# Mutations in a minibinder against a phage tail assembly protein

The target was a phage tail assembly protein from Gammaproteobacteria, or possibly one domain of it.

Target sequence: MSEANPMASMEGETQSVSNTGAAVTVKLVKPIRGMAEILLREPSASDLRGVKILDVINMDTMSLEVVVPRLSMNGFTKDDFLNLHPKDMLNIGLQVSGFFAL

Starting minibinder: MRRFRDRLSPRERRIHDSAVDLFRERLEKNGPEAVAILARALSDAFESFPGSEFAIEILEALADVLREHRNVTAPRLLALVKLALRILARNQ

The two are predicted to dock like this:
Amino acid sequence: MSEANPMASMEGETQSVSNTGAAVTVKLVKPIRGMAEILLREPSASDLRGVKILDVINMDTMSLEVVVPRLSMNGFTKDDFLNLHPKDMLNIGLQVSGFFAL
Amino acid sequence: MRRFRDRLSPRERRIHDSAVDLFRERLEKNGPEAVAILARALSDAFESFPGSEFAIEILEALADVLREHRNVTAPRLLALVKLALRILARNQ
Repeated sequence: MSEANPMASMEGETQSVSNTGAAVTVKLVKPIRGMAEILLREPSASDLRGVKILDVINMDTMSLEVVVPRLSMNGFTKDDFLNLHPKDMLNIGLQVSGFFAL
Repeated sequence: MRRFRDRLSPRERRIHDSAVDLFRERLEKNGPEAVAILARALSDAFESFPGSEFAIEILEALADVLREHRNVTAPRLLALVKLALRILARNQ
């Protein structure tokens, strides 16, 4: 019985399920730096370092500009977030807050 | 001091009215407090905004997102509207 790592094993199983379809694609109305989409992986606890989960759920812009680049699998930056078309920023905010809304 | 809606062209007014009806419909299902808070925030933001073009773009973008996501809960809807208003305020 590996009591030291049962939580790690369960987290691994959860990550495996997340990897089968956890990445979410948000198609951009206005491509940015040649990206027509942002690929967002499902967040881990470390992705919230320095950020309050409630602020992400409430789509606080300063929290989103920190968290979105952390979740991007295709190199999305803070500057890219700040230069999004309004509809794209709304869609990304909705998707990212949805990862954390219970 | 002119109402934001009164400054709009006929086409812009139609976009505005359609979006407002959608927001009211989505929020009324979730309680009168949410409707009152949103109505006050929207009124203050749009009526004090000097131009109409960007405000209508934001309103249309918000309405489009809501039409594409029919099952958004009231707390998330309110958060989304507040994000839209922050975008509006940032690009004055």

All structures and mutation effects described here were computed, and none was measured experimentally.

Round 1. S18A+A61S made predicted binding much weaker. In the parent, the starting design, binder S18 in helix 1 had no consistent target contact, while A61 in helix 3 lay against target K87. The variant could not be placed reliably on the target. Position 61 was the likelier cause, being at the interface, but this pair did not separate the two mutations.

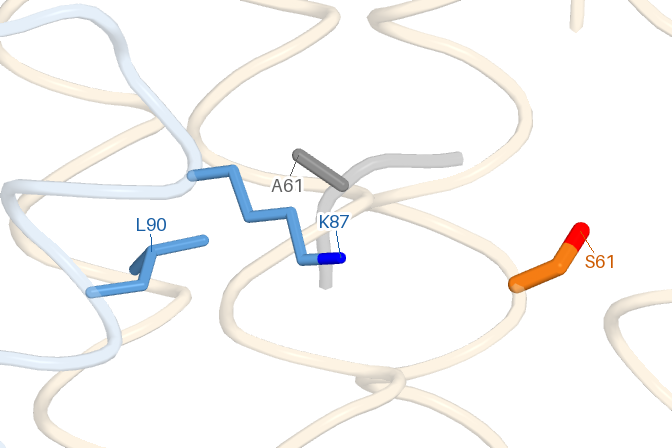
A61S overlaid on the parent's pose near target K87 and L90, with the old side chain gray, the new one orange and target residues blue. Only one of the repeated predictions is pictured each time, with dashes for its possible hydrogen bonds; only those that persist from model to model count as bonds in the text.

Round 2. With A61Y+R76Y, predicted affinity was far lower. The mutations replaced the binder's small alanine beside target K87 and a helix 4 arginine that had hydrogen-bonded to the backbone of target L94. No dependable binding arrangement emerged. Either aromatic ring may have been hard to accommodate.

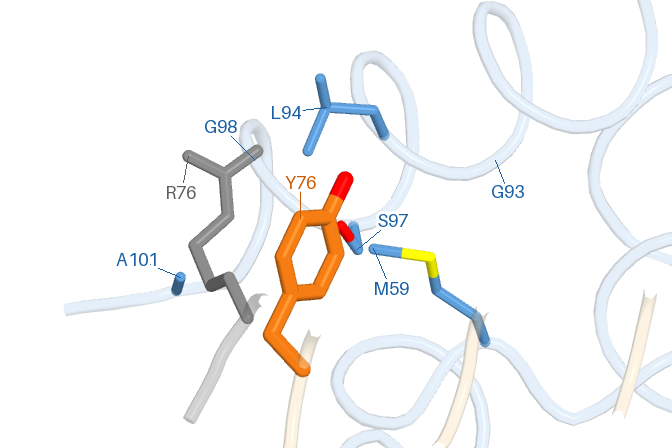
R76Y overlaid on the parent's pose, with target M59, G93, L94 and G98.

Round 3. A61S alone was predicted to bind much worse. The model again failed to settle on a pose, so this mutation was sufficient for a loss like that in round 1. Serine adds only a hydroxyl to alanine, which suggested that the fit against target K87 was sensitive to very small changes.

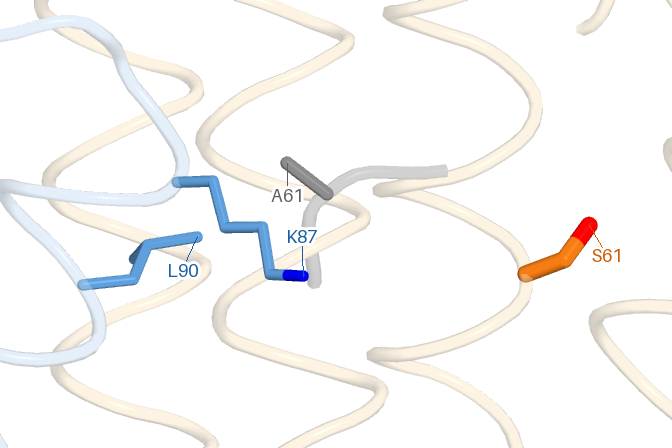
A61S overlaid on the parent's pose, beside target K87 and L90.

Round 4. L80Q+I87L gave far weaker predicted binding. Both binder residues belonged to helix 4, where L80 had contacted target M59 and L90, and I87 had contacted target P86, M89 and L90. The variant's position on the target was uncertain. Burying a polar amide in this hydrophobic patch was a plausible cost, although the differently branched leucine could also have contributed.

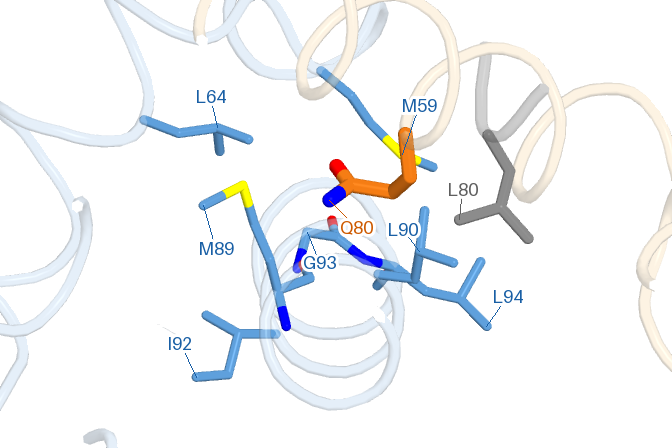
L80Q overlaid on the parent's pose, among target M59, M89, L90 and L94.

Round 5. Predicted affinity fell sharply with E57L+E68Y. In the parent's helix 3, E57 formed a hydrogen bond to target H85 and E68 a salt bridge with target K87. Leucine cannot make that hydrogen bond, and tyrosine lacks the negative charge. Losing either interaction might explain why no reliable complex was obtained.

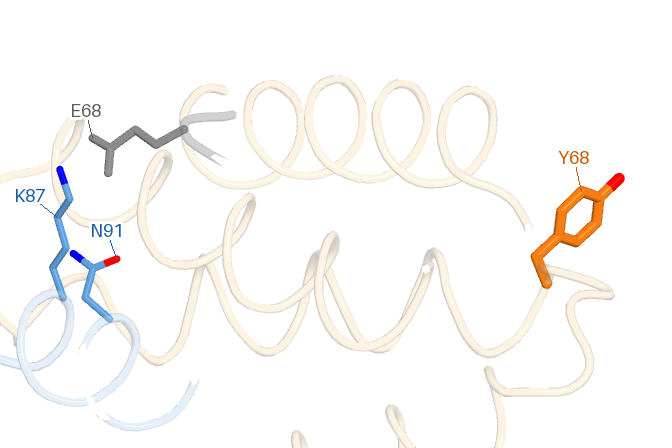
E68Y overlaid on the parent's pose, near target K87 and N91.

Round 6. The A61E+H69M variant was predicted to bind far worse. Binder A61 had rested on target K87, and H69, in the loop after helix 3, on target L94. Although glutamate could in principle pair with the lysine, the variant had no well-defined pose, and the effects of the two mutations could not be told apart.

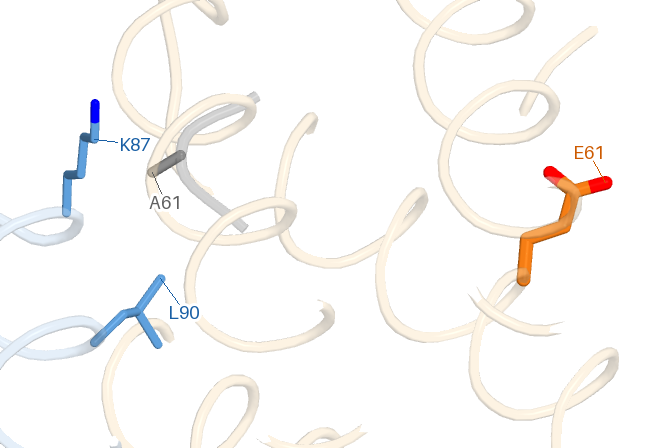
A61E overlaid on the parent's pose, next to target K87 and L90.

Round 7. A84H lowered predicted affinity greatly. The alanine, in binder helix 4, had only grazed target L90, and with histidine the binder was no longer placed with confidence. A bulky, polar ring probably fitted poorly so close to this leucine.

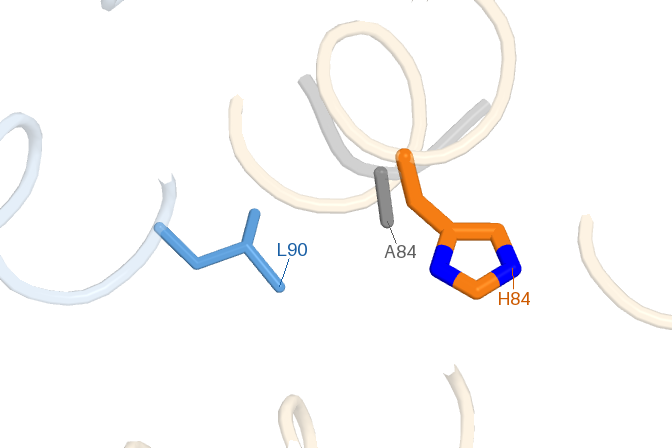
A84H and target L90.

Round 8. For A84V+I87F, predicted binding was weaker. Binder V84 made fuller contact with target L90 than alanine had, and V65 also reached that residue. Binder F87 kept target P86 and M89 but lost the L90 contact made by isoleucine. The ring may have matched this surface less well, though neither mutation was tested alone.

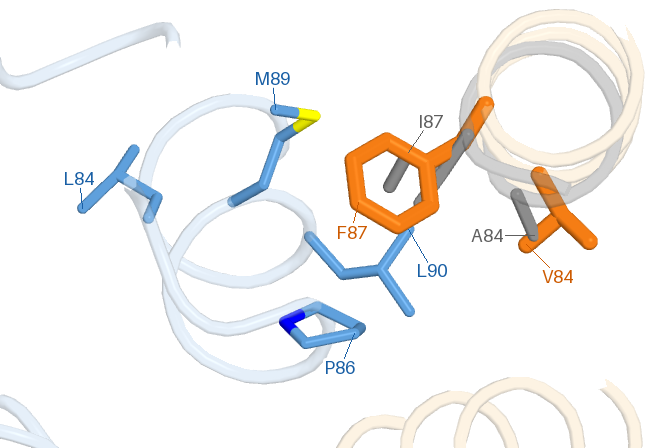
A84V+I87F with target P86, M89 and L90.

Round 9. L62I+D64E was predicted to bind worse. In binder helix 3, I62 only brushed target L90, which leucine had packed against, while E64 retained the contact with target K87. Binder V65 gained contacts with target L90 and N91, and H69 a hydrogen bond to N91, but the bond from binder E57 to target H85 disappeared. The gains apparently did not offset the losses.

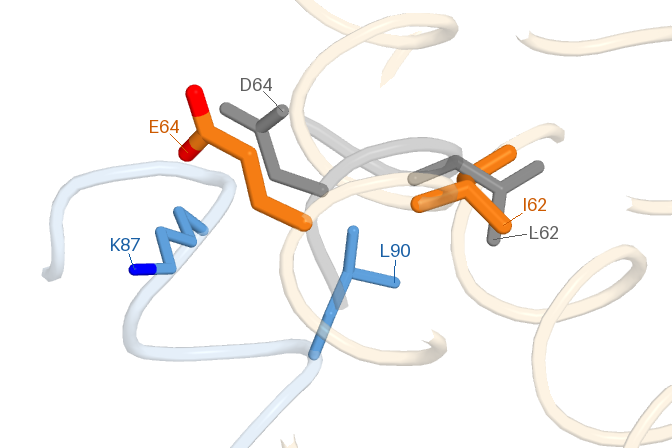
L62I+D64E with target K87 and L90.

Round 10. R76Q+R86S made predicted binding stronger, and this variant became the parent. The two helix 4 arginines had hydrogen-bonded to the target backbone, R76 at L94 and R86 at M59. Binder Q76 instead lay against L94, and S86 only just reached target T61. Binder H69 gained a hydrogen bond to target N91, and binder L83 a contact with target L64. Shorter, uncharged side chains may have let the helix settle better on a largely hydrophobic surface, but the credit could not be divided between them.

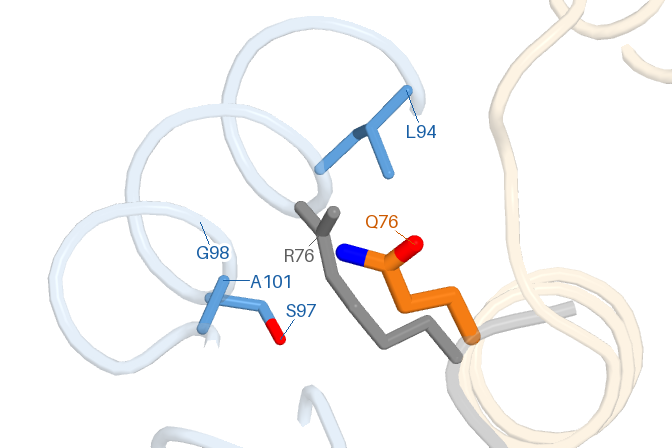
R76Q with target L94, S97, G98 and A101.

Round 11. A61N+L83F left predicted affinity about the same, and the parent was kept. Binder N61 touched target K87 but not P86, whereas the parent's alanine touched both. Binder F83 preserved leucine's contacts with target M59, L64, M89 and L90 and added target T61. Three other contacts were lost: binder D64 with target K87, binder I87 with target P86, and the hydrogen bond from binder R90 to the backbone of target L82. Gains and losses may have cancelled.

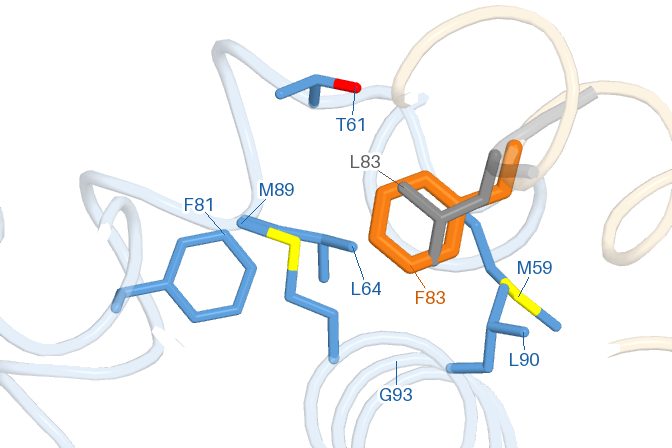
L83F among target M59, T61, L64, M89 and L90.

Round 12. With A79Y, predicted binding was essentially unchanged. Like alanine, this helix 4 tyrosine contacted target N58 and M59, and it added a contact with target I57 and a hydrogen bond to N58. The site evidently had room for a ring, but the extra interactions brought no clear benefit, and the mutation was not retained.

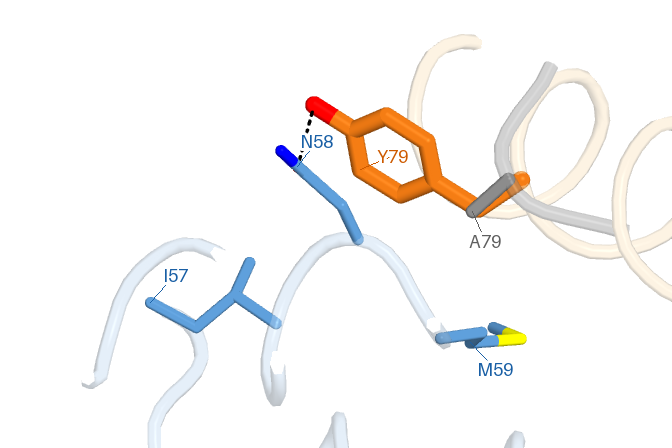
A79Y with target I57, N58 and M59.

Round 13. Predicted affinity was higher with I58T, which was carried forward in the new parent. Threonine, in binder helix 3, sat against target P86 as isoleucine had. Binder E57 gained packing against target H85 and V65 against target K87, while binder L83 lost target L64. The smaller, still β-branched side chain may have allowed helix 3 to seat more closely along target residues 85 to 87.

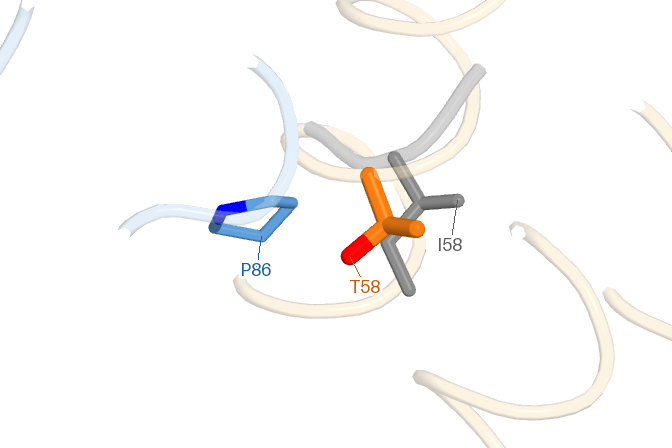
I58T and target P86.

Round 14. L77A was predicted to bind much worse. Neither residue at this helix 4 position contacted the target consistently, and the only contact lost was between binder A61 and target P86. That scarcely explained so large an effect. The leucine may have supported the binder's own fold.

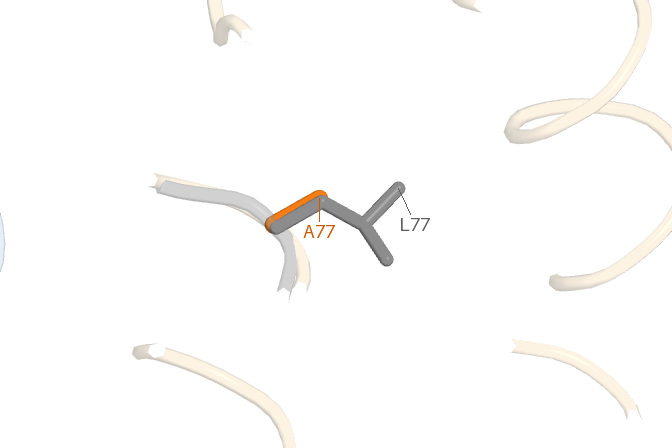
L77A, with no target residue close enough to be drawn.

Round 15. F54H+V65I made little difference to predicted affinity and was not kept. In binder helix 3, H54 largely gave up phenylalanine's contact with target P86, while I65 added target N91 to valine's contacts with K87 and L90. Binder A84 came against target L90 and S86 hydrogen-bonded to target T61, but binder H69 lost its bond to N91. These changes appeared to balance.

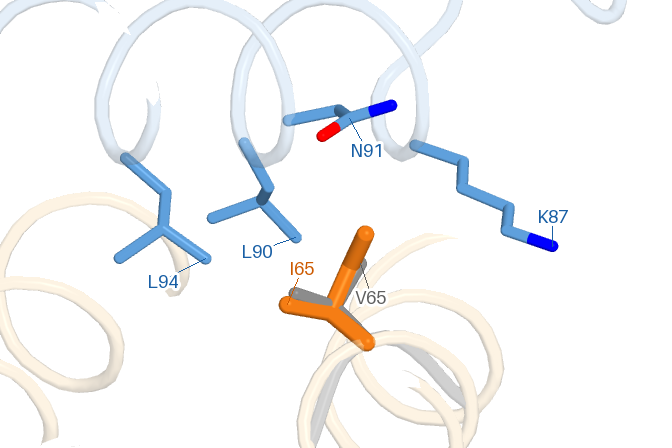
V65I with target K87, L90, N91 and L94.

Round 16. A61S, now made in the parent carrying I58T+R76Q+R86S, gave weaker predicted binding. Serine kept alanine's contacts with target P86 and K87 and added a hydrogen bond to the K87 backbone. The loss was milder than in round 3, but the contacts did not account for it. Removing water from the hydroxyl may have cost more than the bond returned, and serine also favors helices less than alanine does.

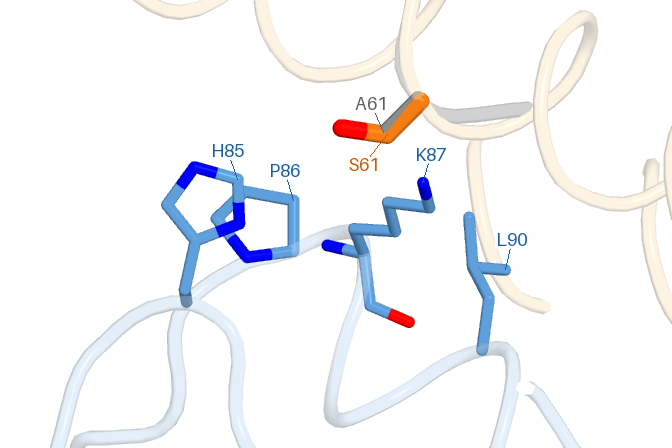
A61S with target H85, P86, K87 and L90.

Round 17. Predicted binding was far weaker for L62T+I87P. Binder position 62 touched target L90 only marginally before and after, whereas proline lost all of the contacts that binder I87 had made with target P86, M89 and L90. Binder V72 left target L94, and binder R90 lost its bond to the backbone of target L82. New contacts from binder L83 to target T61 and L64, and from binder A84 to target L90, did not compensate. Proline probably distorted helix 4, although L62T may have shared the cost.

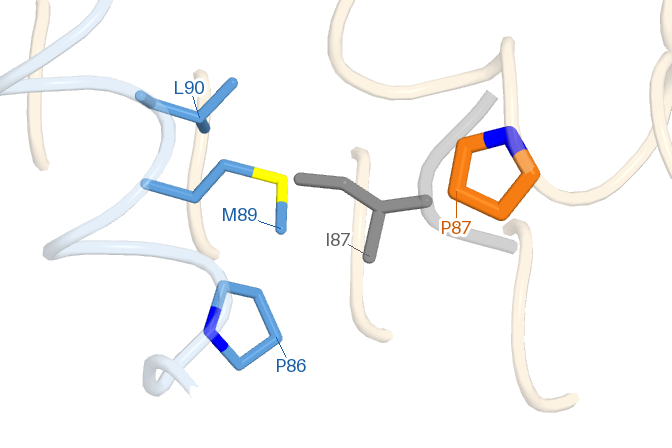
I87P with target P86, M89 and L90.

Round 18. V72I resulted in much lower predicted affinity. This binder loop residue contacted target L94 as either valine or isoleucine, and the only other difference was a regained contact between binder L83 and target L64. The contacts left the loss unexplained, though the extra methyl group may have strained the loop.

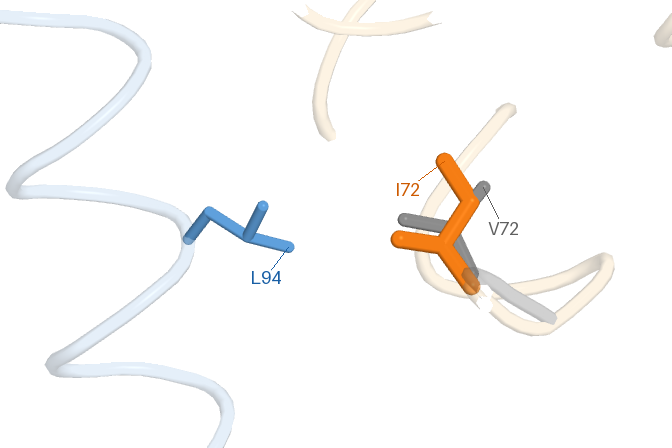
V72I and target L94.

The best design came from round 13 and carried I58T+R76Q+R86S. It had a confidently modelled interface and was predicted to bind far better than the starting design.

Final sequence: MRRFRDRLSPRERRIHDSAVDLFRERLEKNGPEAVAILARALSDAFESFPGSEFAIETLEALADVLREHRNVTAPQLLALVKLALSILARNQ

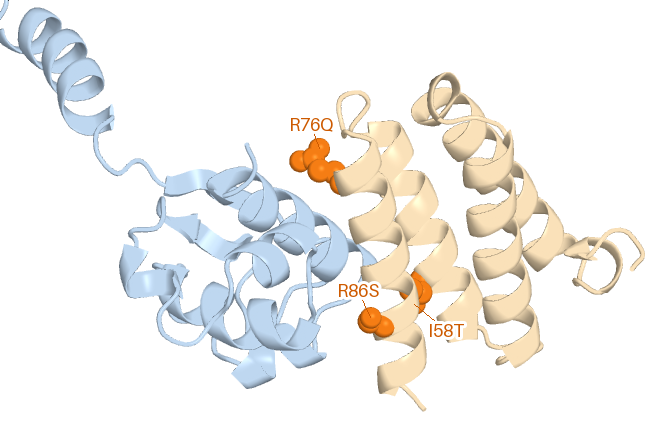
The final complex, with the target pale blue, the binder pale orange and the side chains that differ from the start as orange spheres.

Overall, the predictions favored a binder that covered target M59, P86, M89 and L90 with hydrophobic side chains from helix 4, namely L80, L83 and I87, with A79 beside target N58. In helix 3, F54 and the small T58 and A61 met target P86, while A61, D64 and V65 lay along target K87. Binder glutamates E57 and E68 supplied partners for target H85 and K87. Binder H69, V72 and Q76 gathered around target L94, with hydrogen bonds from H69 to target N91 and from binder R90 to the backbone of target L82. Glutamine and serine, taken together, were preferred to arginines at binder positions 76 and 86.

The single mutations that the predictions disfavored were A61S, A84H, V72I and, away from the interface, L77A. Replacing binder L62, L80, I87 or the two glutamates also went with weaker predicted binding, although only in paired mutations. Added contacts or hydrogen bonds did not by themselves ensure higher predicted affinity, and both improvements came from smaller side chains.